Biochemist: An aspartate stands out at this site, a negative charge among the hydrophobic side chains of one helix. It belongs to our target, an AAA+ ATPase domain-containing protein from the Terrabacteria group.

The target sequence is: MAKEVENKTIYLVSGPCGVGKSTVSEILTQMVKPGVLIAGDYIMSMFGEDSEPPWEERLQLTWKNILALTRNFIQHDFNVVIDFVVEDELEWFCNEVSDLDVSIKFIVLVANKETLVERLVKRGETDLIDRSLFLLNQMEVSATHQKFMYDTTTTQPKDIAAEIVANSRFYLSNSGIAD

The starting 68-residue minibinder is: SEAERERLEREFEELRQIMKALAAQFKDVKEQGDSPENPAKIEAIIAQITPVDDAMEAVKAQLRKLDQ

A model of the two together, with the target as the first chain:
């Protein structure tokens, strides 16, 4: 008797700083059992004091480590939730896992400028405002990211996570990236 | 050059302080509670943040060019 084949899913949860990626990603991880959460900001912070490479190299190393962890967990039959800003890395990442038998969902959480500023100010993270607003604008003008945008302004994190699991519009395919 | 890098770094720090002051104004308006004038005040502060953010990103781009 042949065993049932189970495809695992990688959830790439992107969006500007302050949008609520971590809260949604934590809830999502609990919904997609067996699931693991890869928090990209944690990986990006692993460098010891005075050991940080220049920004571009640090970002590249972070993505390479995210990829390595993702491949390992997928091969051990876990669903993977990645909580990290995706800028230009989407096509590269999808190519690097194309040999695996996986589905990929890409989610770009957004909110309006006032909401992002308010959330960052409340958390004392005012040094992140310029990056958050830059990322929001970059995502809003990108044809690639626009397809996967989800406005978080008025929706609770639990309902956002449930929609991510339920809605097939977040699926990428090898042909869908090219589309 | 070293002198151009120092100028850009000073400019970035000045813009960062302006952004910090605008964020403080935003916080003050939000903490004053509801009033008919608060939505307009918030809108005006956001309108001031936008060009400061644009300028900060332009300085970052110039600094990246000096690095390669």
């Amino acid at each position: 008797m042949a065993k049932e084949v189970e495809n695992k899913t990688i959830y790439l949860v992107s969006g500007p700083c302050g949008v609520g990626k971590s809260t949604v990603s934590e809830i999502l991880t609990q919904m997609v059992k067996p699931g693991v959460l890869i928090a990209g900001d944690y990986i990006m912070s692993m460098f010891g004091e005075d050991s940080e490479p220049p920004w571009e190299e640090r970002l590249q190393l972070t993505w390479k480590n995210i990829l390595a962890l993702t491949r390992n967990f997928i091969q051990h039959d876990f669903n993977v939730v990645i909580d990290f800003v995706v800028e230009d890395e989407l096509e590269w990442f999808c190519n690097e896992v194309s040999d695996l038998d996986v589905s990929i969902k890409f989610i770009v959480l957004v909110a309006n400028k006032e909401t992002l500023v308010e959330r960052l100010v409340k958390r004392g993270e005012t040094d992140l405002i310029d990056r958050s607003l830059f990322l929001l604008n970059q995502m809003e003008v990108s044809a690639t990211h626009q397809k996967f945008m989800y406005d978080t302004t008025t929706t609770q994190p639990k309902d956002i996570a449930a929609e991510i699991v339920a809605n097939s519009r977040f699926y990428l395919s090898n042909s869908g990236i090219a589309d | 050059s070293e002198a151009e890098r120092e100028r850009l770094e000073r400019e970035f720090e000045e813009l960062r302080q302006i952004m910090k002051a605008l964020a403080a104004q935003f916080k003050d308006v939000k903490e004053q509670g509801d009033s008919p004038e608060n939505p307009a005040k918030i809108e005006a502060i956001i309108a001031q943040i936008t060009p400061v953010d644009d300028a900060m990103e332009a300085v970052k781009a110039q600094l990246r060019k000096l690095d390669q």

How are changes judged?

Structural biologist: Structures and outcomes alike are computed rather than measured, with each effect resting on a score for the predicted interface. Each step is compared with the parent sequence, the best design so far.

Biochemist: What does M19Q+E57D do to the binder?

Structural biologist: M19, in binder helix 1, rests on target I129, while E57, in helix 2, lies against target F134 and near D130. The pair gives a large predicted loss, with no reliable placement of the binder. A more polar residue 19 or a shorter residue 57 could be responsible.

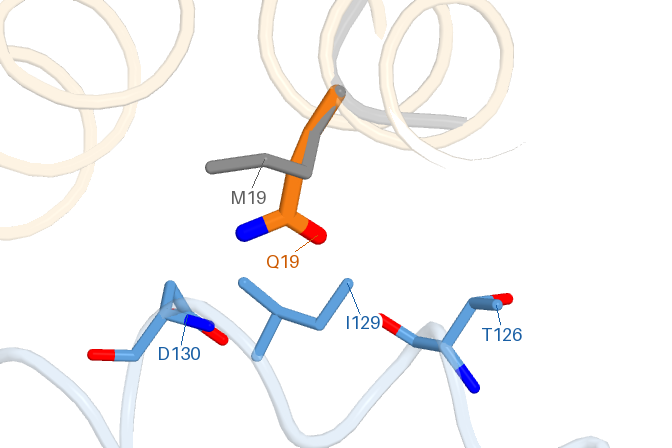
M19Q is overlaid on the parent pose near T126, I129 and D130, with the old side chain gray, the new one orange and target residues blue. Only one of the repeated predictions is pictured each time, with dashes for its possible hydrogen bonds; the description keeps to bonds found in a majority of the models.

Biochemist: How about F26Y?

Structural biologist: Binder F26 nestles among target E114, V117 and E118. Predicted affinity is far lower with tyrosine, and the pose becomes uncertain. Only a hydroxyl is added, so the spot may lack room for it or bury it without a hydrogen-bond partner.

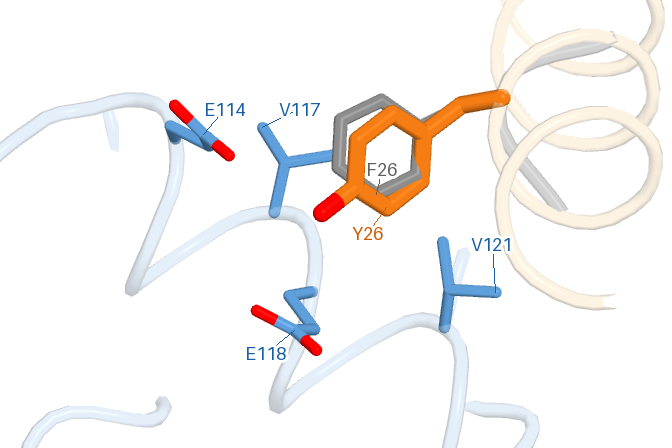
F26Y is overlaid on the parent pose beside target E114, V117, E118 and V121.

Biochemist: And A23S+K27Y+M56H?

Structural biologist: The original residues touch target T126, V121 and D130, respectively. This step is expected to reduce affinity sharply. No dependable complex emerges, and the effects of the three changes cannot be separated.

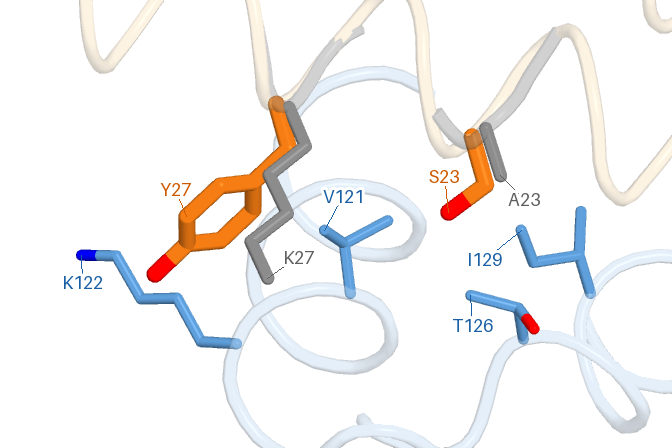
A23S and K27Y are superimposed on the parent pose near target V121 and T126.

Biochemist: What happens with F12M?

Structural biologist: Binder F12 only grazes target D130. Methionine brings a predicted loss and an unsettled pose. So faint a contact doesn't explain the result.

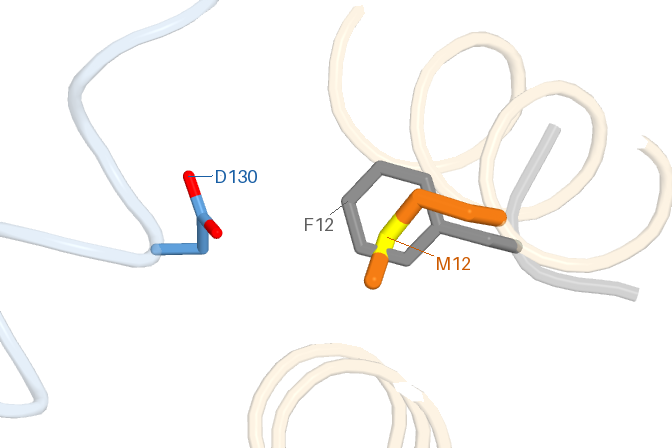
F12M appears beside target D130.

Biochemist: What about I46L+D54F?

Structural biologist: Binder I46 sits against target K113 and V117, while D54 has no consistent partner. The result is a large predicted gain, and this becomes the parent sequence. L46 now meets target E114 and V117, and F54 brushes target N137. Elsewhere, binder K30 gains packing against target E114, binder R64 settles on target W55, and binder D53 no longer holds its charge close to target D130. Reshaping residue 46 and removing an acid near an acidic surface may both help, but neither change is isolated.

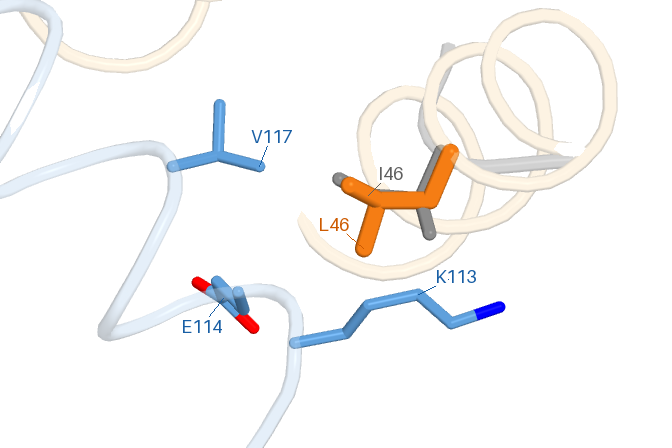
I46L is shown with target K113, E114 and V117.

Biochemist: How does F26I+K30M+I42F fare?

Structural biologist: All three original residues contact target E114. F26 also covers V117 and E118, and K30 forms salt bridges with both glutamates. The variant is far inferior by the score and cannot be placed with confidence. Losing the ring, losing the charge or crowding position 42 could each contribute.

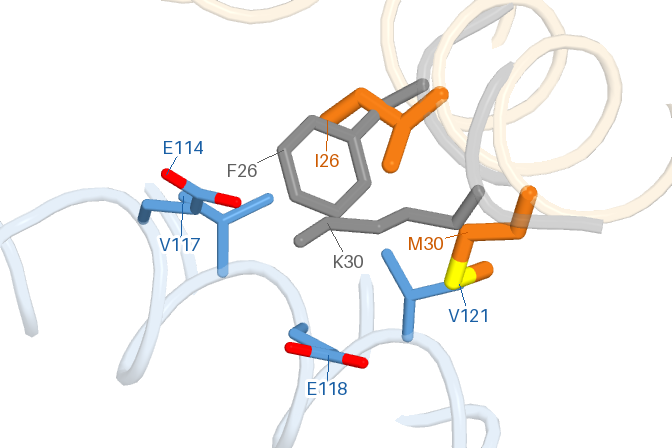
F26I and K30M are overlaid on the parent pose near target E114, V117 and E118.

Biochemist: What does R16N do?

Structural biologist: Binder R16 makes a salt bridge with target D127. Asparagine is predicted to diminish binding. It keeps no stable target contact, presumably because it is short and uncharged.

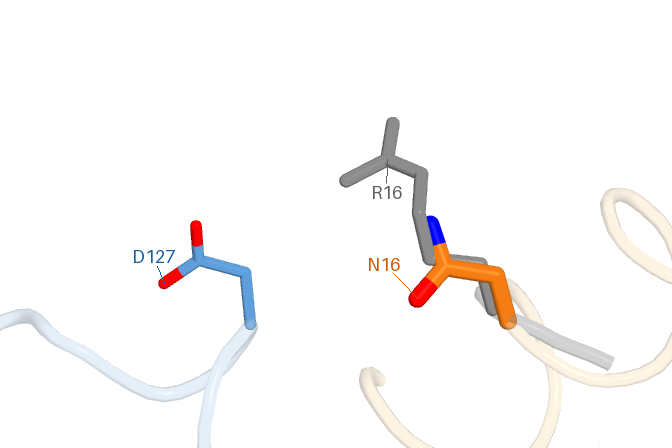
R16N is drawn with target D127.

Biochemist: And I49V+D53L+E57Y, all in helix 2?

Structural biologist: I49 lightly touches target I129 and L133, and D53 leans on target D130. E57 contacts D130 and F134 and hydrogen-bonds to the backbone of target R131. Predicted affinity is much lower, with no trustworthy pose. Removing acids near D130 is therefore not automatically helpful. E57's hydrogen bond might outweigh its repulsion, though any of these changes could be at fault.

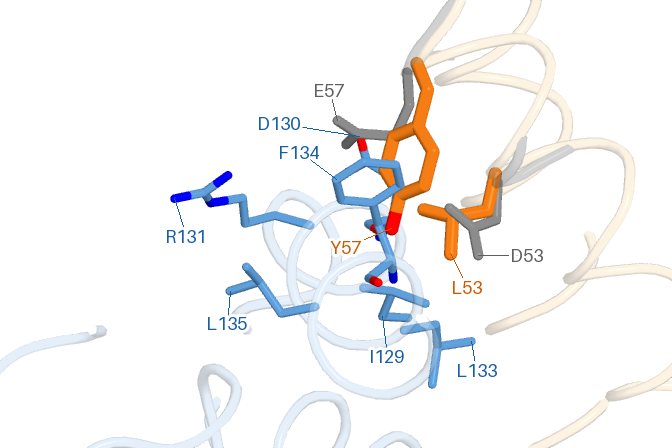
E57Y and D53L are superimposed on the parent pose near target D130, R131, L133 and F134.

Biochemist: What about K30N?

Structural biologist: Binder K30 pairs with target E114 and E118. This change alone causes a large predicted loss and leaves the binding mode unresolved. A long, positive side chain between those acids seems to anchor helix 1.

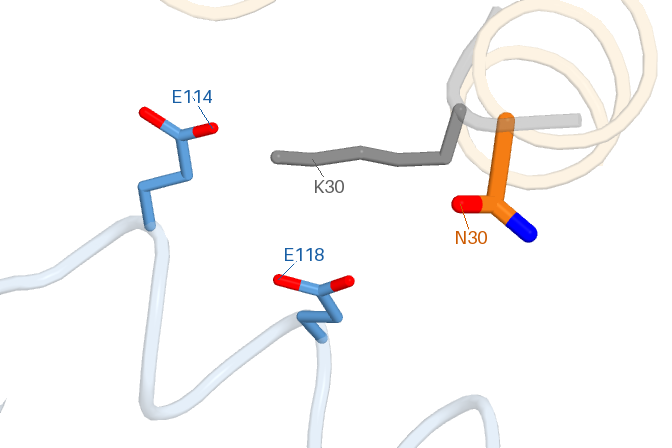
K30N is overlaid on the parent pose beside target E114 and E118.

Biochemist: How does R64L compare?

Structural biologist: Binder R64 lies against target W55. Leucine is expected to reduce affinity. It leaves the tryptophan and just skims target E56. Arginine's reach and flat, charged tip probably suit the aromatic ring better.

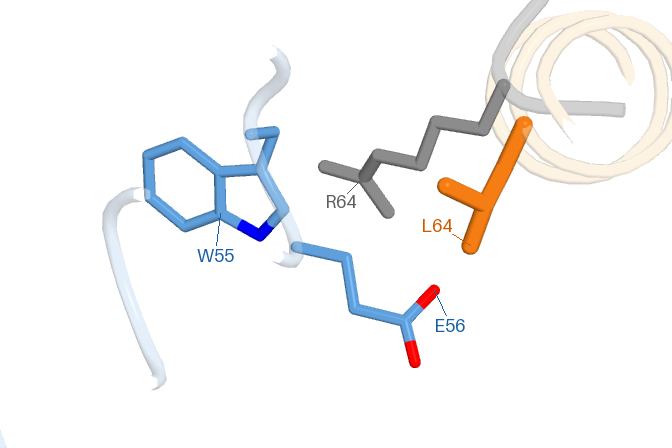
R64L appears with target W55 and E56.

Biochemist: And in combination, as D53W+R64L?

Structural biologist: In the parent sequence, D53 touches target D130 and R64 touches target W55. Here the predicted loss is large. W53 reaches target K113, D130, L133 and F134, while L64 has no lasting contact. Since R64L alone costs less, tryptophan probably adds to the damage, perhaps by crowding the interface despite its new contacts.

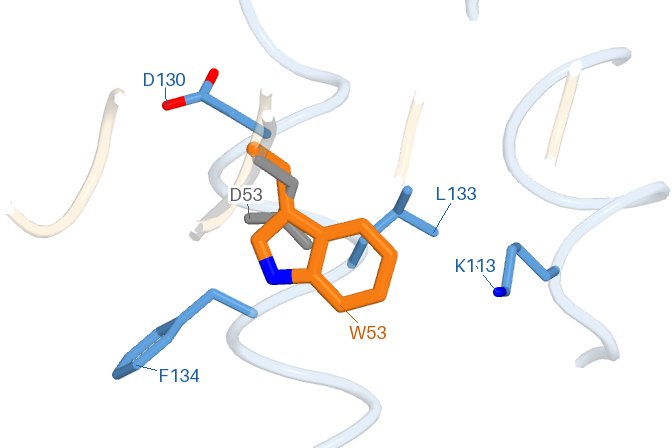
D53W is shown among target K113, D130, L133 and F134.

Biochemist: What comes of A23V+K30R+M56R?

Structural biologist: A23 touches target T126, K30 bridges target E114 and E118, and M56 rests on target D130. The combination is predicted to diminish binding greatly, and no clear pose remains. Position 30 keeps its charge, so arginine's shape or either accompanying change may be the cause.

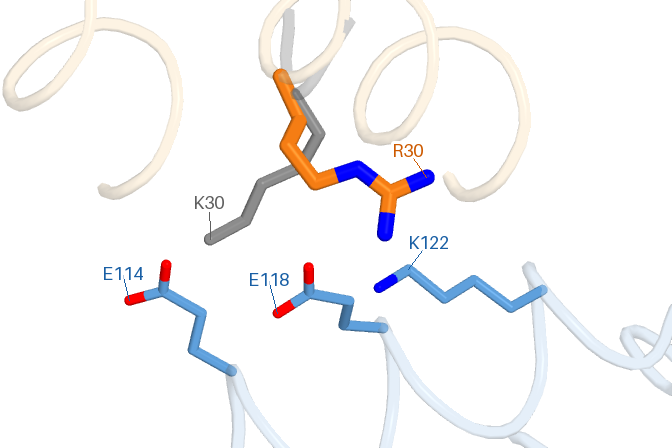
K30R is superimposed on the parent pose near target E114, E118 and K122.

Biochemist: What about P39R?

Structural biologist: P39, in binder helix 2, has no regular contact with the target. Predicted affinity is higher with arginine, so the change joins the parent sequence. R39 forms a salt bridge with target E114, plausibly complementing that acidic patch. Removing proline might also steady the helix.

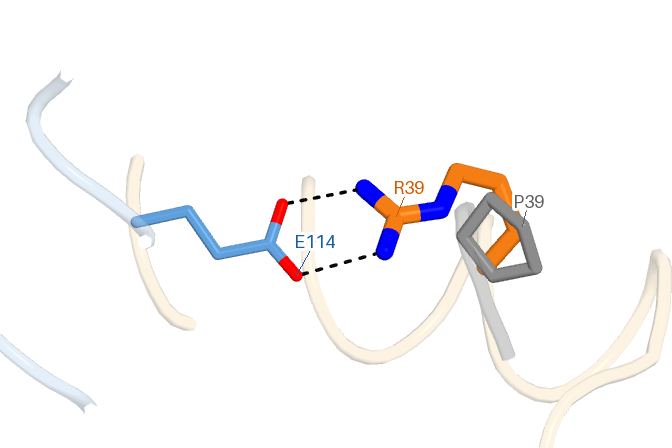
P39R is drawn beside target E114.

Biochemist: How does K20Y+T50Q+D53A do?

Structural biologist: K20 lacks a steady partner, T50 hydrogen-bonds to target K113, and D53 sits against target D130. This step is predicted to boost binding, and all three changes carry forward. Y20 lies across target T126 and D127, hydrogen-bonding to the latter. Q50 keeps the bond to K113 and adds packing, while A53 fits against D130 and L133.

Nearby, binder F54 settles onto target F134 and N137, and binder E57 onto target R131, although binder A23 and K30 lose their packing against T126 and E114, respectively. A small, neutral residue 53 may let the helices sit more snugly. That fits the losses in the steps placing leucine or tryptophan there, but alanine cannot be singled out for credit.

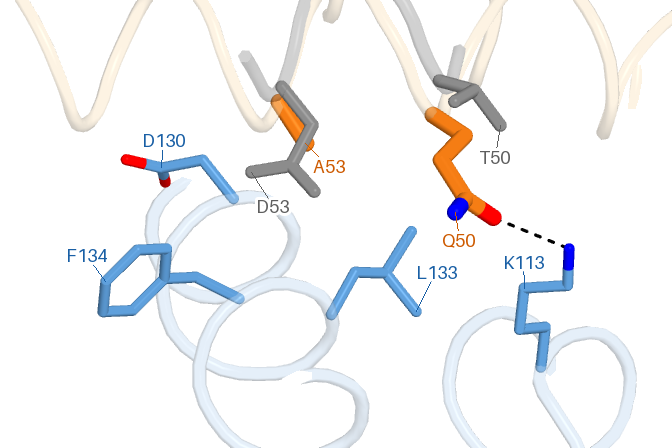
D53A and T50Q appear with target K113, D130, L133 and F134.

Biochemist: And K30Q+L46S+Q50W?

Structural biologist: K30 pairs with target E114 and E118, L46 covers target E114 and V117, and Q50 bonds to target K113. By the score this variant is far inferior, and its placement is uncertain. It gives up a charge, a hydrophobic contact and a hydrogen-bonding amide together. The first alone might suffice, judging by K30N.

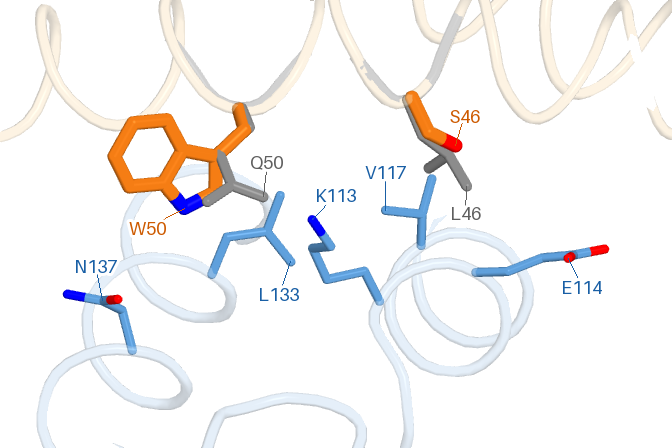
Q50W and L46S are overlaid on the parent pose near target K113, E114, V117 and L133.

Biochemist: Which design is best overall?

Structural biologist: The one carrying K20Y+P39R+I46L+T50Q+D53A+D54F, with a large predicted gain over the start and a confidently modelled interface.

Its sequence is: SEAERERLEREFEELRQIMYALAAQFKDVKEQGDSPENRAKIEAILAQIQPVAFAMEAVKAQLRKLDQ

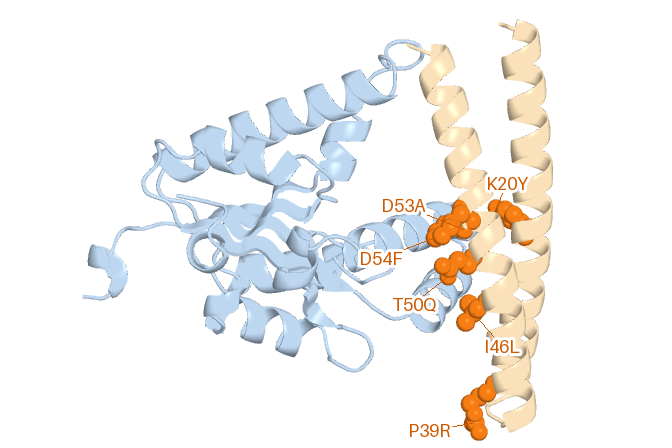
The final complex shows the target in pale blue and the binder in pale orange, with side chains that differ from the start as orange spheres.

Biochemist: So what does this target want from a binder?

Structural biologist: The predictions favor positive side chains facing its acids: binder K30 between target E114 and E118, and binder R16 at D127. Arginine at binder position 39 also helps, though its bridge to E114 is not evident in the final model. Single changes likewise support binder F26 against target V117, R64 against target W55 and, for unclear reasons, F12.

Evidence from grouped changes is less direct. It favors hydrophobic binder residues M19 and L46 at target I129 and V117, aromatic Y20 and F54 at target D127 and F134, hydrogen-bonding Q50 and E57 at target K113 and R131, and a small residue 53 facing the target's central aspartate, D130.

On the binder, the predictions argue against a hydroxyl on the ring at 26, short neutral residues at 16 or 30, leucine at 64 and, probably, bulk at 53.